The starting design is a nanobody directed at bacterial ribosomal RNA large subunit methyltransferase H. It sits across a patch of helices, strands and loops, using all three CDRs and a little framework. All structures here are computed, and each change is judged by how a prediction scores the interface, with nothing measured.

Target: MMKILILQVGKTKEKPYQEIEAEFLKRLKPLASVEKATIETSNQEMENQVLSTKIAKISHKTKGEYFIVALDCSGKAFSSEELANFLLQKRDQDSGKIAFVIGGPHGFTPPTLQQADLILSLSKMTFTHQMVRLFLLEQMYRAFTILAHKKYHY

Starting nanobody: QVKLQQSGGGLVQPGGSLRLSCAASESSYTLLAGGWYRQAPGNQRELVATILSDGRTGYADSVKGRFTISRDNAKNTVYLQMNNLEPGDTAVYYCNLNLFRRPPDPGNYWGQGTQVTVSS

Computed backbone of the complex, before any changes:
């Protein structure tokens, strides 16, 4: 079973967002082991310091086990099929452990993004970090439905 | 297989300048991010400068105002212009490139290292 860590800055506070996140986490449960880790800090400098330290601890390039995917608009956009194939490759040909890192409201600093193995863009548009989390969860579910040949993706 | 080729470096006097370059061997890749690290004997490798695909840059405090990172996307090459060099800048400099292609095969790649020596 594939292991996915979502490393995020700040909690989801608004109830409608919490409900949608919970629904997709429920749907994902039989498909992958998905865990969330939340970093709470008071400013961007502290956010990126804590993120960089956490990334260095969990990364497969250092002492950890995770392939690091940072979500940033400067990254490469995947199609839904490309995301599905990426997840399949990491499950079958690597450790099967991916950490998706989502920054705070002010985004990532360049040194923090340099630590990533992949910089992935969900869109060239700018979204709130809460919306980015929702989109990631939905897109992961969609990717797994593509791999399972379910009629969720058209 | 992707290989990174570094060039530049060498011996300079304090106050001098050097330009380092780092190029990926294959044109099928897109450069997502580039960085320069340095390592002096007995020390850990430290980040010196980084540049993202959208042009954002970051620098270590010790090199701000003296070093400039730049990139040439057509050549998948990253440059480090080092001005007003100091003896404390003496180290082996390594580039690290985050490269992407389709089908997705993302990864970070290290150059072989280039010696920079600043001495009077």
């Amino acid at each position: 079973m594939m292991k996915i860590l979502i490393l995020q800055v700040g909690k989801t506070k608004e109830k409608p967002y919490q409900e949608i996140e919970a629904e997709f986490l429920k749907r994902l449960k039989p498909l992958a082991s998905v865990e969330k880790a939340t970093i709470e800090t008071s400013n961007q400098e502290m956010e990126n310091q804590v993120l960089s330290t956490k990334i260095a601890k969990i990364s497969h390039k250092t002492k950890g086990e995770y392939f690091i995917v940072a979500l940033d608009c400067s990254g490469k956009a995947f199609s839904s099929e490309e995301l599905a194939n990426f997840l399949l490759q990491k499950r079958d040909q690597d450790s099967g452990k991916i950490a998706f890192v989502i920054g705070g409201p002010h985004g990532f600093t360049p040194p923090t993004l340099q630590q990533a193995d992949l910089i992935l863009s969900l869109s060239k548009m700018t979204f709130t970090h809460q919306m980015v989390r929702l989109f990631l969860l939905e897109q992961m579910y969609r990717a797994f439905t593509i791999l399972a040949h379910k009629k969720y993706h058209y | 297989q992707v290989k990174l080729q570094q060039s530049g470096g060498g011996l300079v006097q304090p106050g001098g300048s050097l330009r380092l370059s780092c190029a990926a061997s294959e044109s099928s890749y897109t450069l997502l991010a580039g960085g320069w690290y340095r390592q002096a004997p007995g020390n850990q490798r430290e980040l010196v400068a980084t540049i993202l695909s959208d042009g954002r840059t970051g620098y270590a405090d010790s090199v701000k105002g003296r070093f400039t990172i730049s990139r040439d996307n057509a050549k998948n090459t990253v440059y480090l212009q080092m001005n007003n060099l100091e003896p404390g800048d003496t180290a082996v400099y390594y580039c690290n490139l985050n490269l992407f292609r389709r089908p997705p095969d993302p990864g970070n790649y290290w150059g072989q290292g280039t010696q920079v020596t600043v001495s009077s």

Numbering runs sequentially along each chain, with no antibody scheme, and residues are the binder's unless assigned to the target. In CDR2, T50 and L52 cover the target around P110, and R56 forms a salt bridge with target D72. CDR3 lays F100, P104 and P106 across target F67, F78, F86 and L118, while T50 and N96 hydrogen-bond to target Q114. Each mutant is compared with the reference, the best design so far.

What does A33→Q + T50→I, in CDR1 and CDR2, do? Predicted affinity falls sharply, and no reliable pose emerges. A33 only grazes target Q114 and I119, but T50 packs against target P110, P111 and Q114. Isoleucine lacks the hydroxyl that can bond to that glutamine, a plausible cost, though either swap could be responsible.

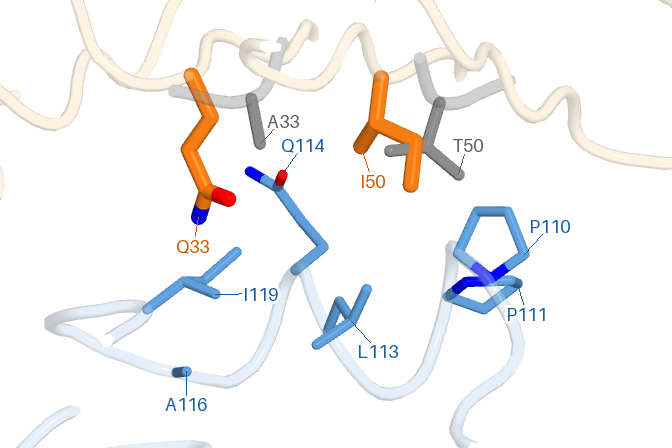
A33→Q + T50→I near target P110, P111, Q114 and I119, with old side chains gray, new ones orange and target residues blue. In every panel, a dashed line is a polar contact in that particular model; the text follows the consensus of the predictions, so the two can differ.

How does P106→R + G107→Y in CDR3 compare? Predicted affinity is about level, so the reference stays. Arginine gives up proline's packing on target F67, F86 and L118, while tyrosine takes over those residues and adds target F78. One ring seems to stand in for another, although R56 and N98 each lose a hydrogen bond and P104 leaves target F78.

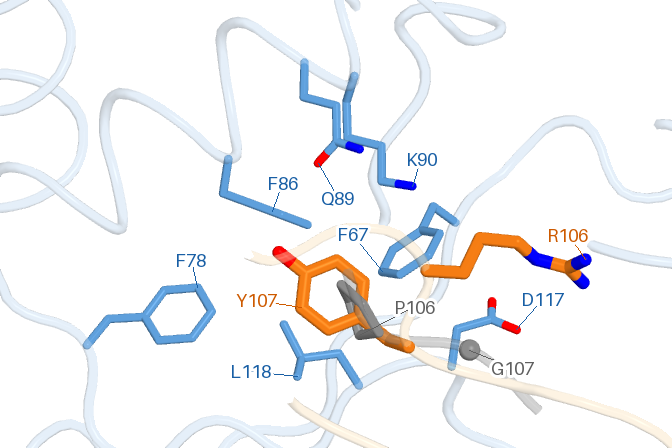
P106→R + G107→Y beside target F67, F78, F86 and L118.

What follows from N96→Q alone, at the base of CDR3? The calculation strongly disfavors it and finds no dependable pose. N96 makes hydrogen bonds with target Q114, one involving backbone. Glutamine offers the same amide one carbon farther out, which suggests that length matters here.

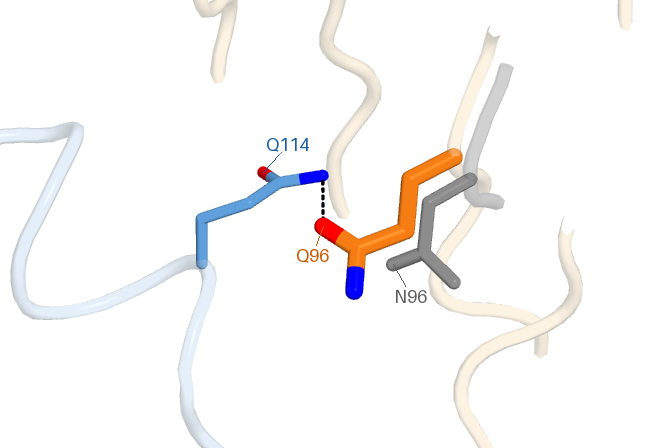
N96→Q next to target Q114.

Where does I51→V + P104→S, in CDR2 and CDR3, lead? Predicted affinity rises, and this mutant becomes the reference. Position 51 makes no lasting target contact in either form. S104 rests against target Q89, and P103 inherits the packing of P104 on target F78 and E82, while R102 loses its salt bridge to target E82. Removing a proline may let the loop resettle, but neither swap is tested alone.

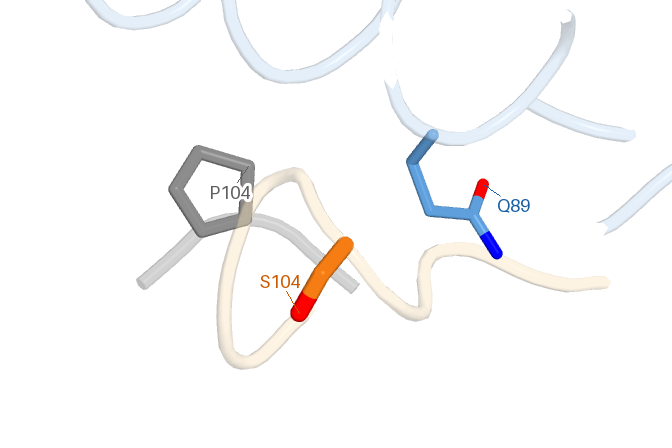
P104→S near target Q89, with the old binder laid onto the new pose.

What happens with T50→H + F100→D, in CDR2 and CDR3? Predicted affinity is far lower, with no convincing pose. Histidine may be too bulky for threonine's place against target P110, P111 and Q114. Aspartate also puts a charge where a ring lay on target K76 and F78, and the two effects cannot be separated.

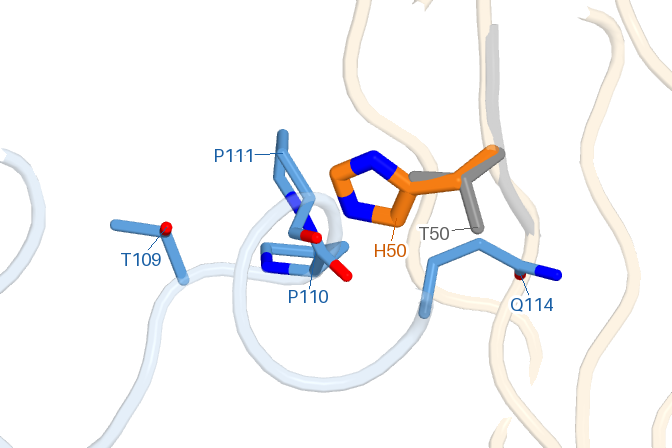
T50→H near target P110, P111 and Q114, with the mutant laid onto the earlier pose.

How does the calculation treat V51→L + N96→Q? It strongly disfavors the pair. L51 stays clear of the target, and Q96 retains the hydrogen bonds to target Q114, but framework Y37 stops packing on that residue. This small change hardly explains so large a drop, though it echoes the result for N96→Q alone.

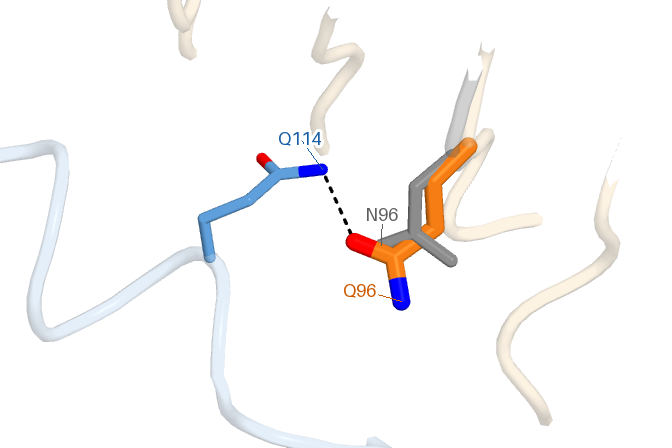
N96→Q and target Q114.

What about S53→E + D54→P in CDR2? Predicted affinity drops steeply, and the pose becomes uncertain. S53 hydrogen-bonds to the backbone of target S74, and D54 packs on the same residue. Proline removes a like charge near target D72, but it may distort the turn, and glutamate brings a negative charge back next door.

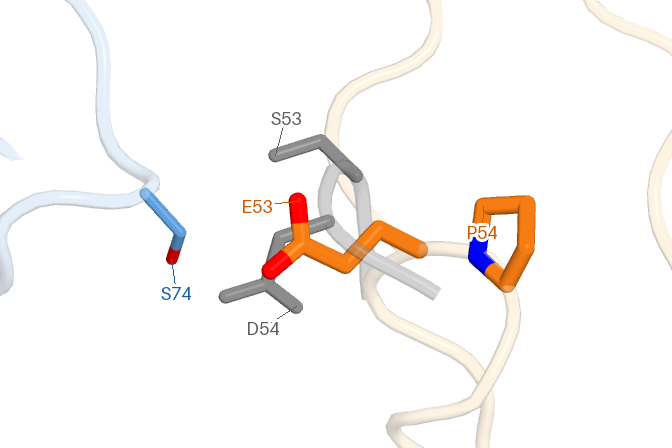
S53→E + D54→P near target S74, with the mutant laid onto the earlier pose.

What comes of N108→Q, late in CDR3? Predicted affinity is higher, and the swap is carried forward. Glutamine keeps asparagine's hydrogen bonds to the backbone of target Q114 and A116, drops one to target K61, and adds packing on target D117. The longer amide appears to fit this stretch better. Elsewhere, P103 trades target F78 for target N85, and P106 leaves target L118.

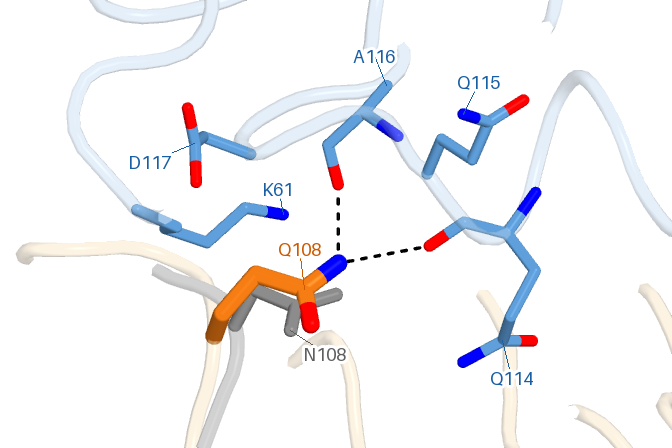
N108→Q among target K61, Q114, A116 and D117.

How does G35→S + Q108→L, in CDR1 and CDR3, fare? Predicted affinity falls a long way. Leucine cannot make glutamine's side-chain hydrogen bonds and merely brushes the target. S35 presses on target Q114, which glycine only skimmed, while T50 loses its bond to that residue and its packing on target P111. Lost polarity, crowding or both could be the cause.

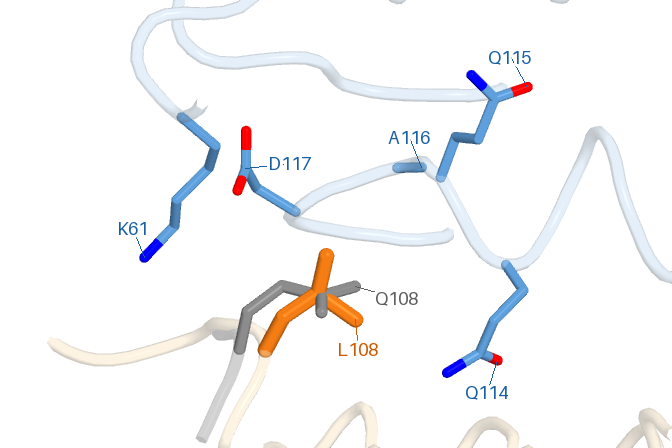
Q108→L among target K61, Q114, A116 and D117.

What is the effect of L52→P + P106→L, in CDR2 and CDR3? The pair is heavily disfavored by the calculation, which cannot place it reliably. L52 packs on target P110 and L113, and proline could both shorten that contact and bend the backbone. P106 by now only grazes target F67 and D117, and leucine's share in the result is unknown.

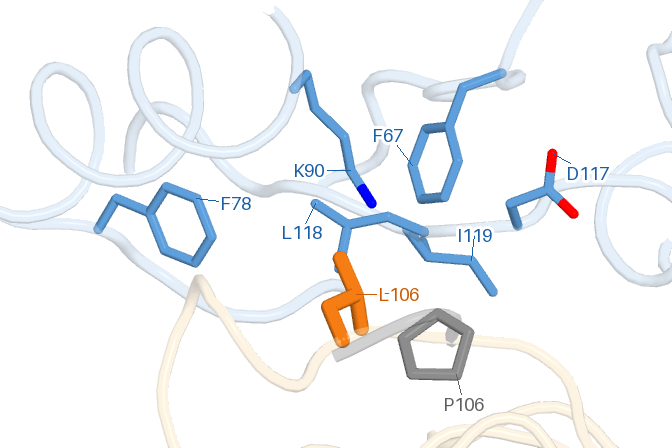
P106→L near target F67, F78 and L118, with the mutant laid onto the earlier pose.

What does G34→H + R56→W, in CDR1 and CDR2, bring? Predicted affinity is much lower, and no trustworthy pose appears. Tryptophan cannot replace arginine's salt bridge with target D72 and may also forfeit its bond to the backbone of target F108. Histidine adds bulk where glycine just reaches target Q114, so either could be costly.

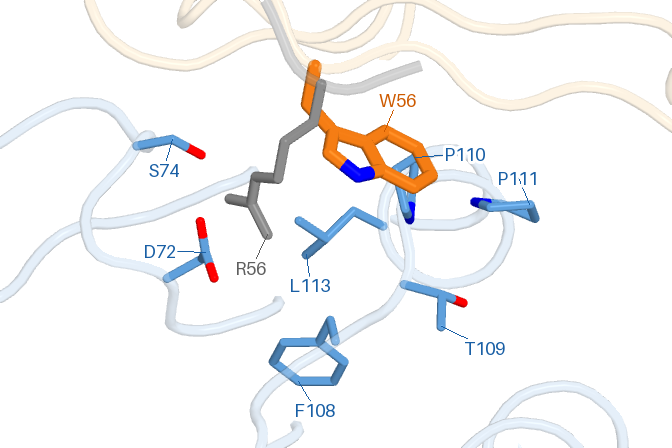
R56→W near target D72, S74 and F108, with the mutant laid onto the earlier pose.

How does the design respond to D105→L in CDR3? Predicted affinity falls markedly. Aspartate lies at the fringe of target F67 and K90, and leucine makes no persistent contact. The contacts do not explain the size of the loss, though aspartate might support the loop's shape or attract the lysine.

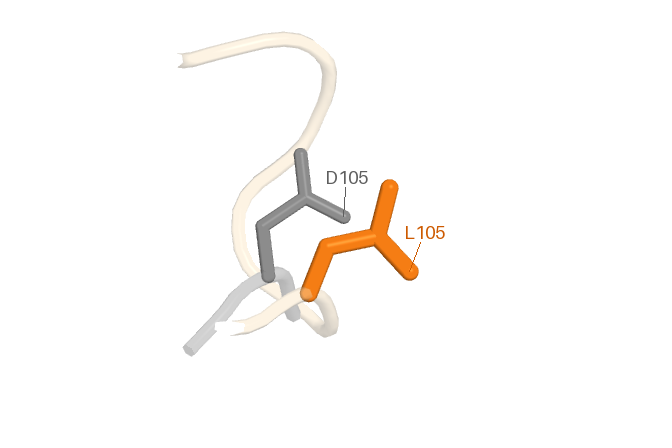
D105→L, with no target residue close enough to be drawn.

What results from A33→H + P106→I, in CDR1 and CDR3? The calculation favors this mutant, making it the reference. Both old residues contact the target only lightly. H33 packs on target Q114 and I119 and hydrogen-bonds to the backbone of target A116, while I106 covers target F67, F86 and L118. Both seem to fill available space, so neither earns sole credit. P103 also regains target F78, R56 shifts its hydrogen bond from target F108 to target S74, and N96 loses its backbone bond with target Q114.

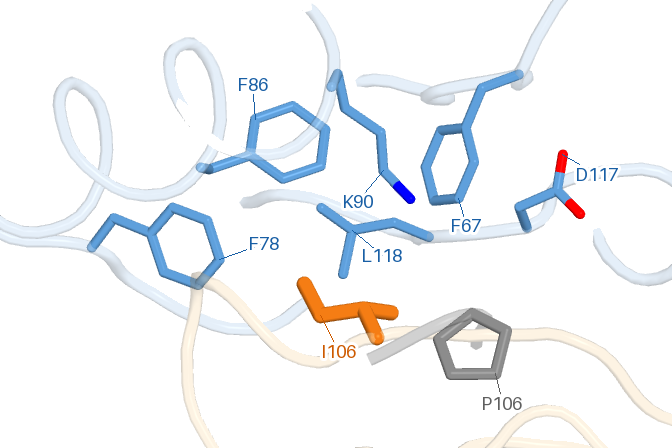
P106→I beside target F67, F86 and L118.

Where does G34→R + S53→A, in CDR1 and CDR2, leave the design? Predicted affinity is far lower, with no settled pose. S53 now scarcely meets target S74, so alanine has little contact to lose. Arginine may crowd target Q114, as histidine may have done, but position 34 is never changed alone.

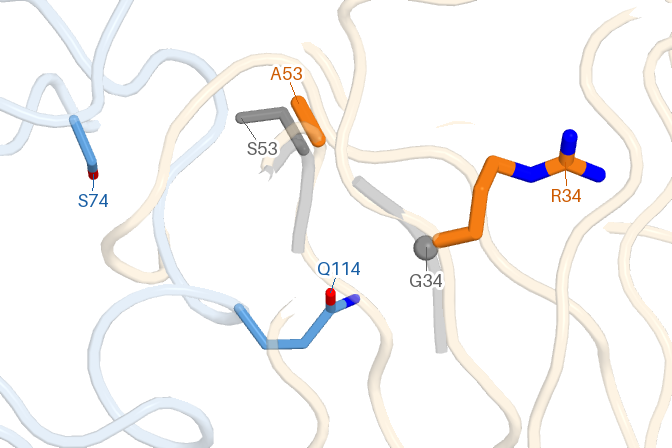
G34→R + S53→A near target Q114 and S74, with the mutant laid onto the earlier pose.

What does T50→S + F100→Y, in CDR2 and CDR3, change? Predicted affinity falls, though less drastically. Tyrosine preserves the packing on target K76 and F78. Serine still touches target Q114 but loses the hydrogen bond and the packing on target P110 and P111. Threonine's methyl may both fill space and orient the hydroxyl, although tyrosine could contribute to the loss.

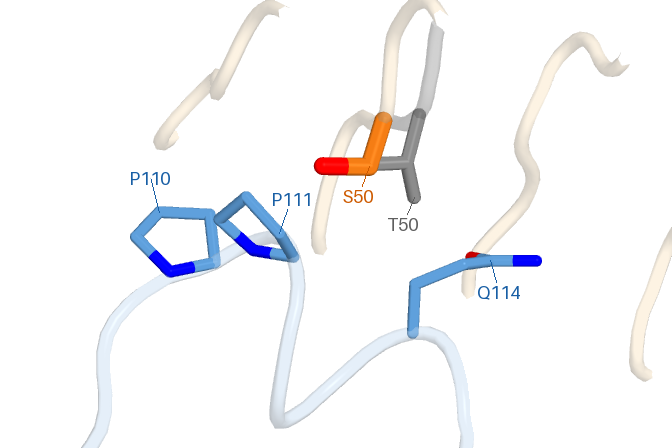
T50→S near target P110, P111 and Q114.

The best design therefore carries A33→H + I51→V + P104→S + P106→I + N108→Q. Its predicted affinity is far higher than at the start, and its interface is modelled with confidence.

Final nanobody: QVKLQQSGGGLVQPGGSLRLSCAASESSYTLLHGGWYRQAPGNQRELVATVLSDGRTGYADSVKGRFTISRDNAKNTVYLQMNNLEPGDTAVYYCNLNLFRRPSDIGQYWGQGTQVTVSS

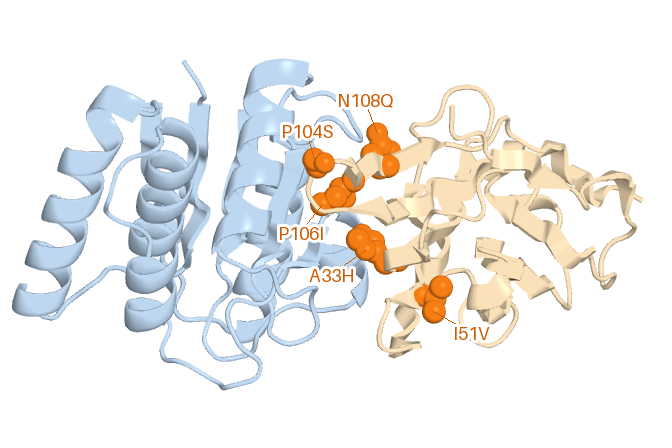
The final complex, with the target pale blue, the binder pale orange and side chains that differ from the start as orange spheres.

The predictions favor a close fit around target Q114, supplied by H33, Y37, L47 and T50, with L52 on target P110 and L113 and a positive R56 facing target D72. Over the target's F67, F78, F86 and L118 they favor nonpolar side chains, here F100, P103 and I106, with a small serine at 104 alongside. Amide length appears specific to position: asparagine at 96 and glutamine at 108, both ending up against target K61.

The clearest swaps to avoid are N96→Q and D105→L, each strongly disfavored alone. Paired swaps also argue, less directly, against replacing T50, enlarging G34 or G35, putting proline at 52 or 54, or giving up the charge at 56, the ring at 100 or the amide at 108.